Nanobody mutations at the interface with a DUF6916 protein

The surface this nanobody covers is a set of beta strands with exposed hydrophobic side chains, bordered by loops and by both ends of the chain. It belongs to a DUF6916 domain-containing protein from Cyanobacteriota, and the sequence may represent just one domain.

Target sequence: MFKTLTLSDFSSTVGSSFQVCPEPDTSLQLELLEAVELSSSSSARSESFSLLFKGPSDVVLPQKLYSMNHSDLGDLSIFLVPVAGASDGIRYEAIFN

Starting nanobody: QLQLVESGGGLVQAGGSLRLSCTASGSAAYMGWFRQGPGKEREFVAVIRVSGGRTYYVDSVKGRFTISRDNAKNTLYLQMNSLKSEDTAVYYCAAYVRGRRGLEQYWGKGTRVTVSS

Predicted starting complex, target first:
């Protein structure tokens, strides 16, 4: 049974952790900070939205499609772009367009 | 289902320029360029967010490479200036298309760039 992930699926998980494995034996936790709709008038094909994640300050994930897992959502494929560094962690943007 | 066709690679002297092209058969959320040098892992070079056109680069190419897209031709470009021997690699076009569990990644066949000193 395949379910297409939507904005509301992610909105319900704001504040929770997503596991990403950049290498086979390495895992990192990213916290979902926001899930916001980009524009309701921009596309007739599908809902467009953005996610903002926070990861550890001492590791910068390069721009890449990552396999991620969330306890409620299961396995995911998300393209992460590091967009900002702050004292509490590195921010990553992900767009579903 | 999405097809990506690259062109523009070749042999160039250090300090020279090349422009890579990639024609896509459909739309994507992101399009970008990755490269794989001899004995190295494939690494990120540049990506453009198709909606809004925002661009991102790996630090080692910033100020030298420019990613751009022609919406009418559905073609992605990478203008590479001030080339260095370290830029020698096979360059791959990538596209990221919305699927059921996130984005699905598509790769082109690659185009070889060799920078001679």
């Amino acid at each position: 049974m395949f379910k297409t992930l939507t904005l509301s699926d992610f909105s319900s998980t704001v504040g929770s952790s997503f596991q990403v494995c950049p290498e086979p034996d390495t895992s990192l936790q990213l916290e979902l900070l926001e899930a916001v709709e980009l524009s309701s008038s921009s596309s007739a094909r599908s809902e467009s939205f953005s996610l903002l994640f926070k990861g550890p300050s001492d590791v910068v994930l390069p721009q890449k499609l990552y396999s991620m897992n969330h306890s409620d959502l299961g396995d995911l494929s998300i393209f992460l772009v590091p967009v900002a560094g702050a004292s509490d962690g590195i921010r990553y943007e992900a767009i579903f367009n | 289902q999405l097809q990506l066709v690259e062109s523009g690679g070749g042999l160039v002297q250090a300090g020279g320029s090349l422009r890579l092209s990639c024609t896509a058969s459909g739309s994507a959320a992101y399009m970008g360029w990755f490269r794989q040098g001899p004995g190295k892992e494939r690494e990120f070079v540049a990506v453009i967010r198709v909606s809004g056109g925002r661009t991102y680069y790996v630090d080692s190419v910033k100020g030298r490479f420019t990613i751009s897209r022609d919406n009418a031709k559905n073609t992605l470009y990478l203008q590479m200036n001030s080339l260095k021997s370290e830029d020698t690699a096979v360059y791959y076009c990538a596209a990221y298309v919305r699927g059921r569990r996130g984005l699905e990644q598509y790769w082109g066949k690659g185009t070889r760039v060799t920078v001679s000193s």

Nothing here was measured in a lab: the structures are predicted, and each effect is judged from the computed interface. Numbering runs sequentially along each chain, not by an antibody scheme. Every mutation is in the binder, and each variant is compared with its parent, the best design so far.

Does changing Arg98 to Lys, in the CDR3 loop, alter computed binding? It goes down, and the starting design remains the parent. The arginine hydrogen-bonds to the backbone of target Leu5 and Glu47 and lies against target Glu47 and Phe96. The lysine variant cannot be placed reliably. Since both side chains are positive, arginine's reach and its branched group of hydrogen-bond donors probably matter beyond charge alone.

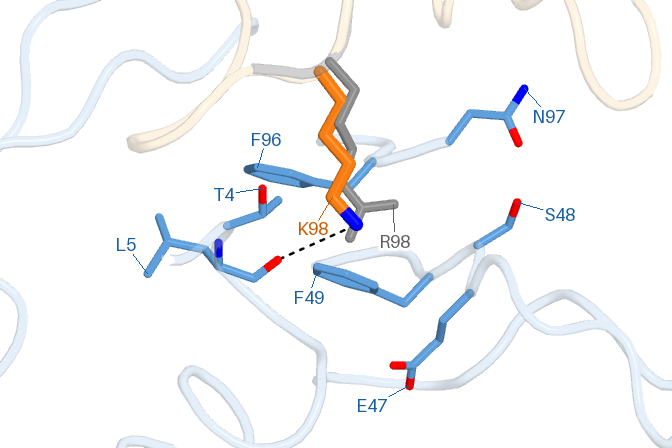
Arg98 to Lys, with the old side chain in gray, the new one in orange, and target residues including Leu5, Glu47 and Phe96 in blue. The close-ups each come from a single predicted structure, whose polar contacts are dashed; the text follows the consensus of the predictions, so the two can differ.

What follows from mutating Tyr30 to Trp in CDR1? The modelled interaction gets much weaker, so tyrosine stays. Its ring rests on target Phe79, Val81 and Ile95, and it forms a hydrogen bond with the Ile95 backbone. The variant has no dependable bound arrangement to inspect, but the larger indole may fit poorly on this hydrophobic patch.

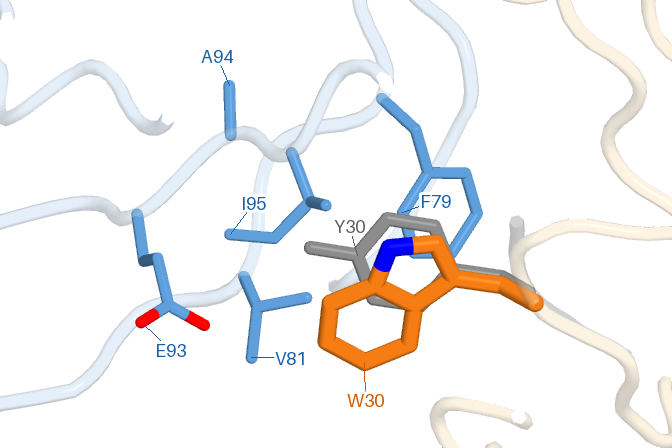
Tyr30 to Trp, with the variant overlaid on the parent's pose, beside target Phe79, Val81 and Ile95.

How does Leu103 to Glu, in CDR3, affect the design? The variant ranks higher and becomes the parent. Leucine pairs its backbone with that of target Ser77. Glutamate keeps this pairing, adds a hydrogen bond to the backbone of target Phe79 and leans on target Phe96, which plausibly fastens the loop to the strand. Elsewhere, binder Ala29 meets target Asn97, binder Tyr30 shifts its hydrogen bond from target Ile95 to Glu93, and binder Arg98 loses its bond to target Leu5.

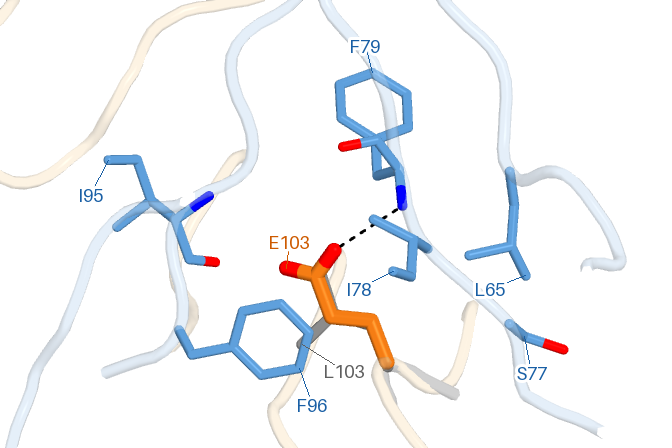
Leu103 to Glu, with target Ser77, Phe79 and Phe96.

What is expected of Tyr30 to Arg? It is expected to reduce affinity greatly and is dropped. In this parent, tyrosine covers target Phe79, Val81 and Ile95 while hydrogen-bonding to target Glu93. Arginine could in principle pair with that glutamate, but no trustworthy complex emerges. Together with the tryptophan result, this suggests that the patch suits a ring of tyrosine's size with a polar tip.

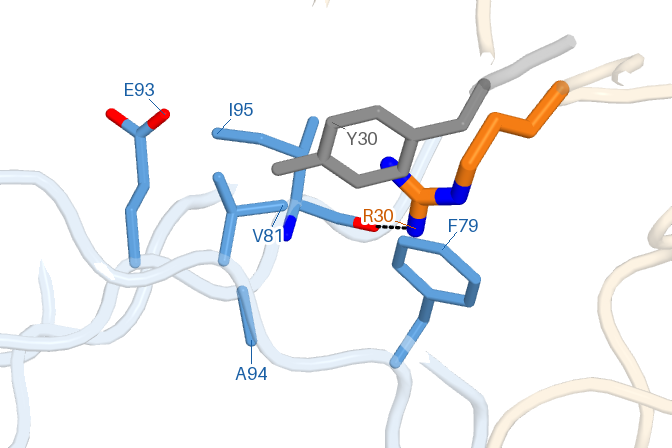
Tyr30 to Arg, near target Phe79, Val81, Glu93 and Ile95.

Where does a variant with Ala29 to Asn in CDR1 rank? Far lower, leaving the parent unchanged. The small alanine sits against Asn97, the target's C-terminal residue. The variant's placement is uncertain, so it is only an inference that a larger, polar amide is hard to accommodate here.

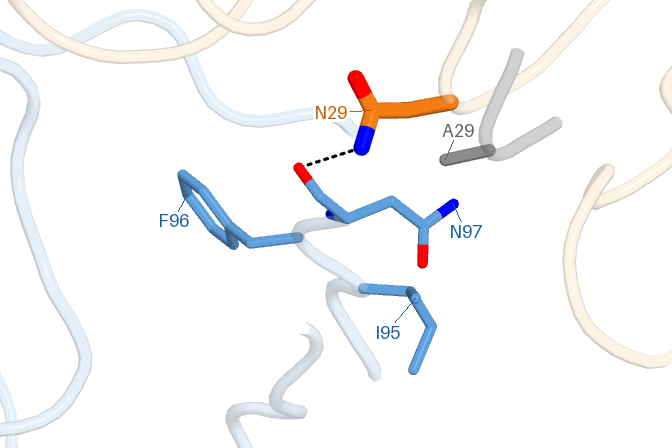
Ala29 to Asn, with target Ile95, Phe96 and Asn97.

What does Ser51 to Ile do in CDR2? The variant is predicted to bind more tightly, and Ile51 is carried forward with Glu103. Serine only grazes target Ile95 and Asn97, whereas isoleucine settles against target Leu38 and Asn97, probably covering surface that the shorter side chain cannot reach. The backbone of binder Ala28 also gains a hydrogen bond to target Asn97, although the bonds from binder Tyr30 to target Glu93 and from binder Arg100 to the backbone of target Phe2 disappear.

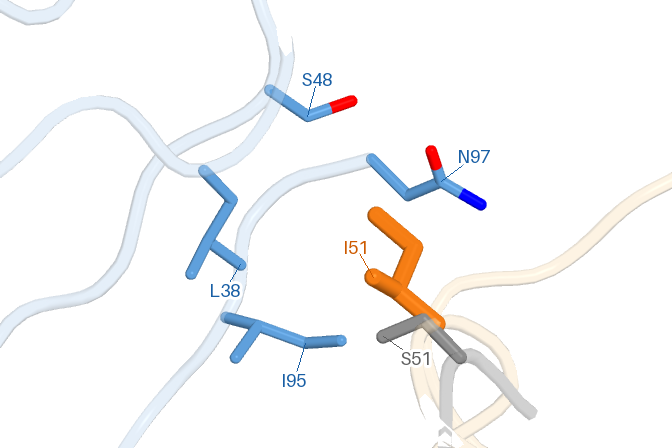
Ser51 to Ile, with target Leu38, Ile95 and Asn97.

How does Ala29 to Asn fare in this new parent? Computed binding goes down sharply again, and alanine is retained. The alanine now lies against target Ile95, while the variant still has no well-defined position on the target. The same result in two parents supports the idea that this site favors a small, nonpolar side chain.

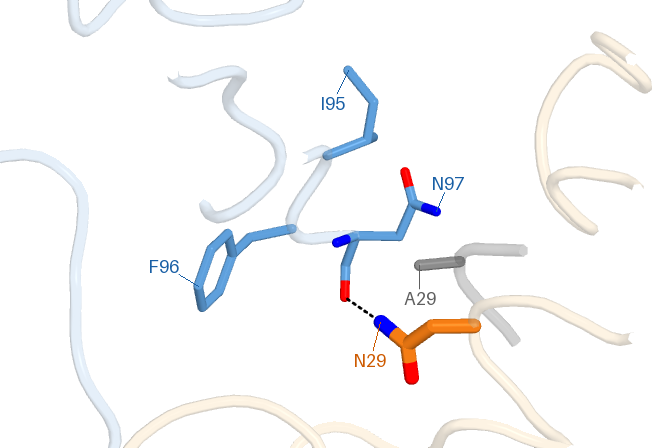
Ala29 to Asn, shown beside target Ile95, Phe96 and Asn97.

What happens with Gln105 to Met, near the end of CDR3? The modelled interaction gets far weaker, and the mutation is discarded. Glutamine makes only glancing contact with target Leu65, and the methionine variant cannot be positioned with confidence. So light a contact does not explain so large an effect.

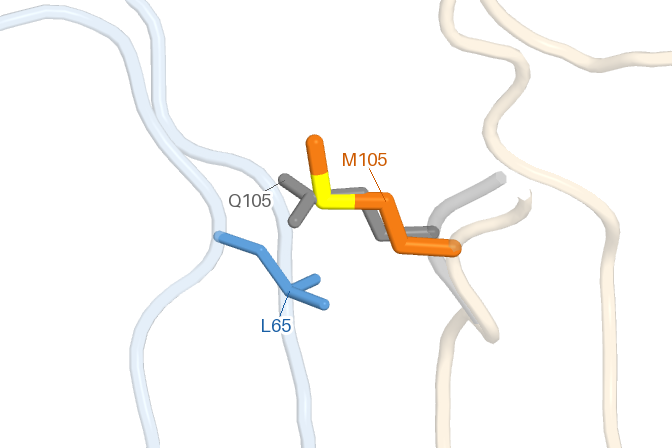
Gln105 to Met, with target Leu65.

How does the design respond to Gly102 to Met in CDR3? It is predicted to bind much more weakly, so glycine stays. The glycine merely brushes target Leu5, Ser77 and Phe96, and the variant yields no reliable binding mode. Glycine allows backbone angles that other residues resist, so it may be needed to shape the loop, or there may be too little room for methionine.

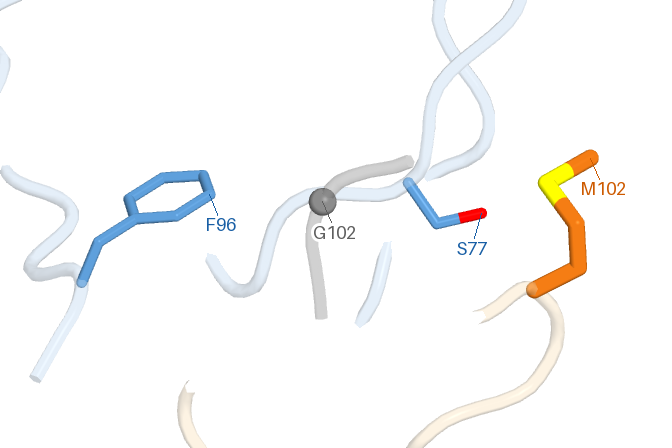
Gly102 to Met, with the variant superimposed on the parent's pose, near target Ser77 and Phe96.

What is the effect of Tyr96 to Phe, early in CDR3? Computed binding is about the same, and the parent keeps tyrosine. Either ring rests against target Leu65 and Phe79, and the only contact lost is between binder Arg100 and target Thr4. The hydroxyl appears to add little beside these hydrophobic partners.

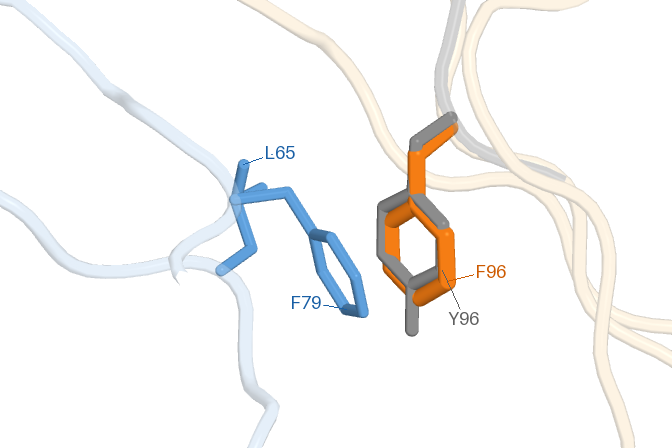
Tyr96 to Phe, with target Leu65 and Phe79.

What comes of Arg49 to Ile in CDR2? The variant ranks far lower and is set aside. Arginine forms a salt bridge with target Glu93 and lies along target Ile95; isoleucine keeps only the latter contact. Binder Arg54 and Tyr56 pick up polar contacts with Glu93, apparently without making up the difference. Binder Ala28, Ala29 and Tyr30 also lose contacts with target Asn97, Ile95 and Val81, respectively, so the cost may extend to the seating of CDR1.

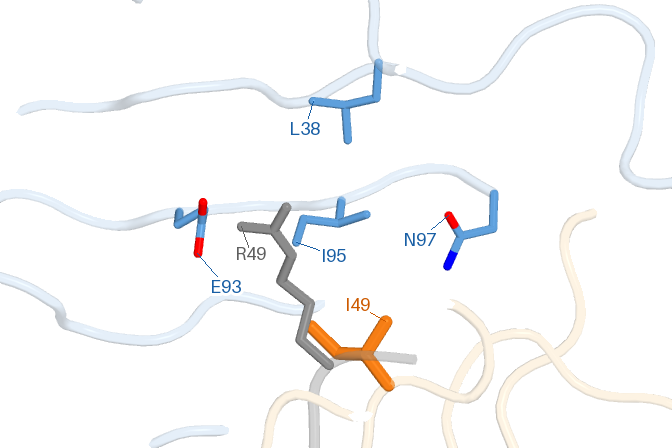
Arg49 to Ile, with target Leu38, Glu93, Ile95 and Asn97.

And what of Arg49 to Lys? This too is expected to reduce affinity greatly, and arginine remains. Lysine preserves both the salt bridge to target Glu93 and the contact with target Ile95, and the only loss is between binder Arg98 and target Phe49. The contacts do not account for the size of the drop. The two substitutions together suggest that arginine's particular geometry matters as well as its charge.

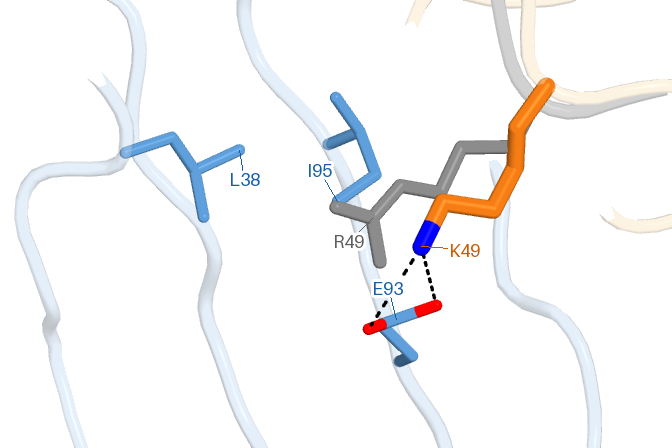
Arg49 to Lys, with target Leu38, Glu93 and Ile95.

How does Arg101 to Gly in CDR3 affect the modelled interaction? It gets much weaker, and the parent stands. Arginine lies over target Leu5 and hydrogen-bonds to the backbone of target Leu73 and Asp75. Glycine retains only the position's backbone pairing with target Ser77. Binder Arg100 also loses its contacts with target Thr4 and Leu5, as does binder Arg98 with target Phe49. The long side chain probably both grips the target and steadies its neighbors.

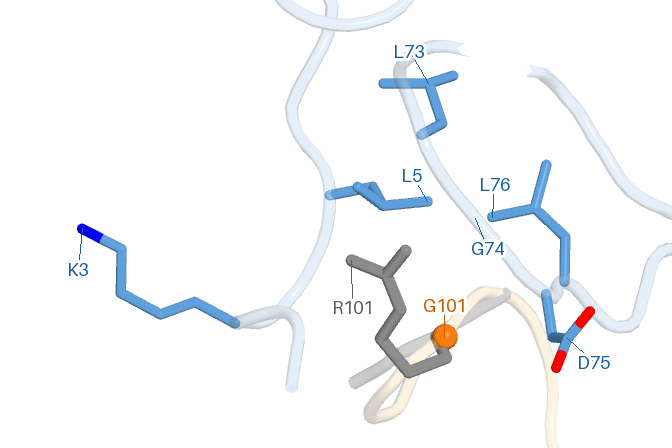
Arg101 to Gly, with target Leu5, Leu73 and Asp75.

What does the mutation Tyr96 to Val bring? Computed binding goes up, and Val96 joins Ile51 and Glu103 in the parent. Tyrosine touches target Leu65 and Phe79, while valine touches only Phe79, but binder Phe34 and Gln105 now reach that same ring. Since phenylalanine made little difference here, the likely benefit is a smaller hydrophobic side chain that lets other residues close around target Phe79.

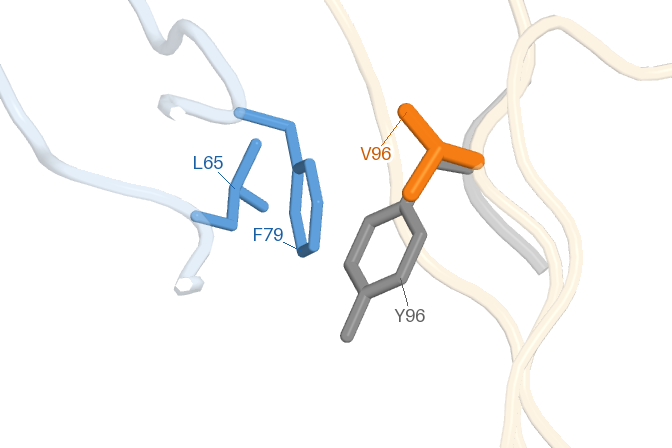
Tyr96 to Val, with target Leu65 and Phe79.

What happens with Glu103 to Leu, which restores the starting residue? The variant is predicted to bind far more weakly, so glutamate is kept. Glutamate bonds to the backbone of target Ser77 and Phe79 and contacts target Phe96, whereas the variant has no convincing bound structure. This agrees with the earlier gain. Leucine did pair with target Ser77 in the starting design, so the current parent may depend more heavily on glutamate.

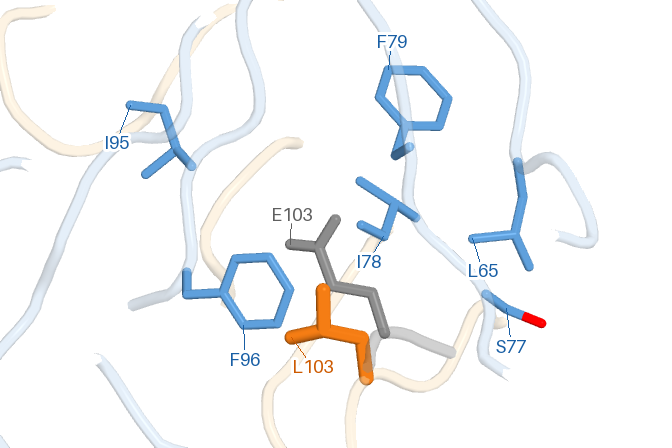
Glu103 to Leu, with the variant overlaid on the parent's pose, beside target Ser77, Phe79 and Phe96.

Where does Ile51 to Arg leave the ranking? It is essentially unchanged, and isoleucine stays. In this parent isoleucine contacts target Asn97. Arginine instead lies against target Leu38 and hydrogen-bonds to target Ser48 and the Ser39 backbone. Binder Tyr30 and Arg98 gain bonds to target Glu93 and the Asn97 backbone, respectively. Extra hydrogen bonds need not help, perhaps because polar groups must shed water to form them. Both residues extend farther than serine, which may be what counts here.

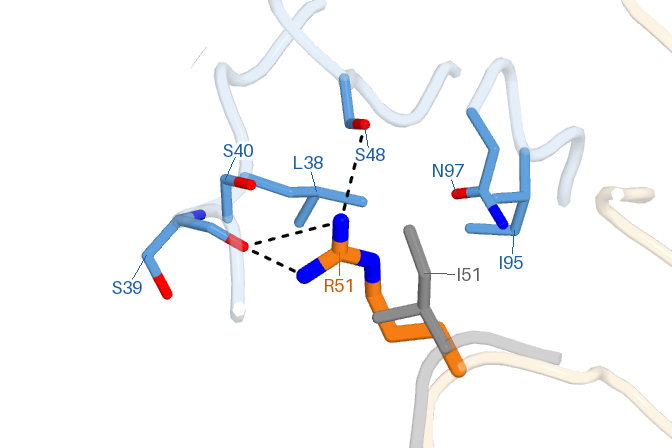
Ile51 to Arg, with target Leu38, Ser39, Ser48 and Asn97.

What results from Arg100 to Gly in CDR3? Computed binding goes down steeply, and the mutation is not kept. Arginine bonds to the backbone of target Phe2, rests on target Thr4 and pairs backbone to backbone with target Leu5. Glycine holds no consistent contact. Binder Arg101 also loses its links to target Lys3, Leu5 and Leu73, though binder Tyr30 gains a bond to target Glu93. Losing the side chain and adding flexibility probably loosens the loop from the target's N-terminal segment.

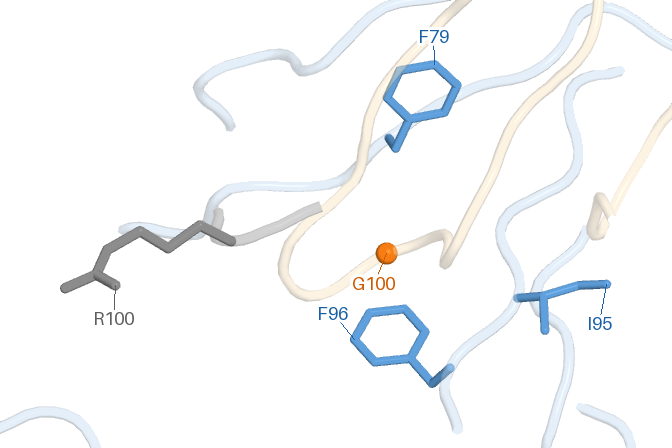
Arg100 to Gly, with the parent overlaid on the variant's pose, near target Phe79, Ile95 and Phe96.

The best design overall carries Ser51 to Ile, Tyr96 to Val and Leu103 to Glu. It ranks far higher than the starting nanobody, and its interface is predicted with confidence.

Final nanobody: QLQLVESGGGLVQAGGSLRLSCTASGSAAYMGWFRQGPGKEREFVAVIRVIGGRTYYVDSVKGRFTISRDNAKNTLYLQMNSLKSEDTAVYYCAAVVRGRRGEEQYWGKGTRVTVSS

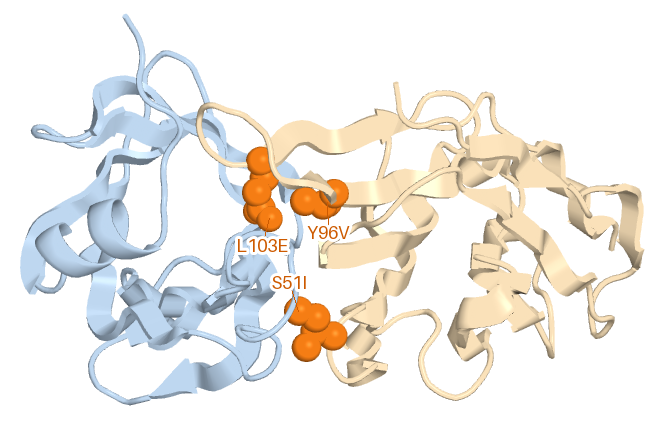
The whole final complex, with the target in pale blue, the binder in pale orange, and the side chains that differ from the start as orange spheres.

The predictions favor a binder that covers the target's hydrophobic Phe79, Val81 and Ile95 while hydrogen-bonding to the backbone nearby. On the binder, Tyr30 spans that patch, small Ala29 fits at its edge, and compact Val96 shares target Phe79 with Phe34, Val47 and Gln105. Binder position 49 favors arginine opposite target Glu93, while position 51 accepts either isoleucine or arginine as a larger replacement for serine. In CDR3, Arg98, Arg100 and Arg101 supply long hydrogen-bond donors to the target's backbone, and Glu103 ties the loop to the strand bearing target Ser77 and Phe79.

The predictions disfavor lysine as a stand-in for arginine at binder positions 49 and 98, isoleucine at 49, and glycine at 100 or 101. They also argue against tryptophan or arginine at 30, asparagine at 29, leucine at 103, and methionine at 102 or 105, where light contact with the target does not mean that a residue is free to change.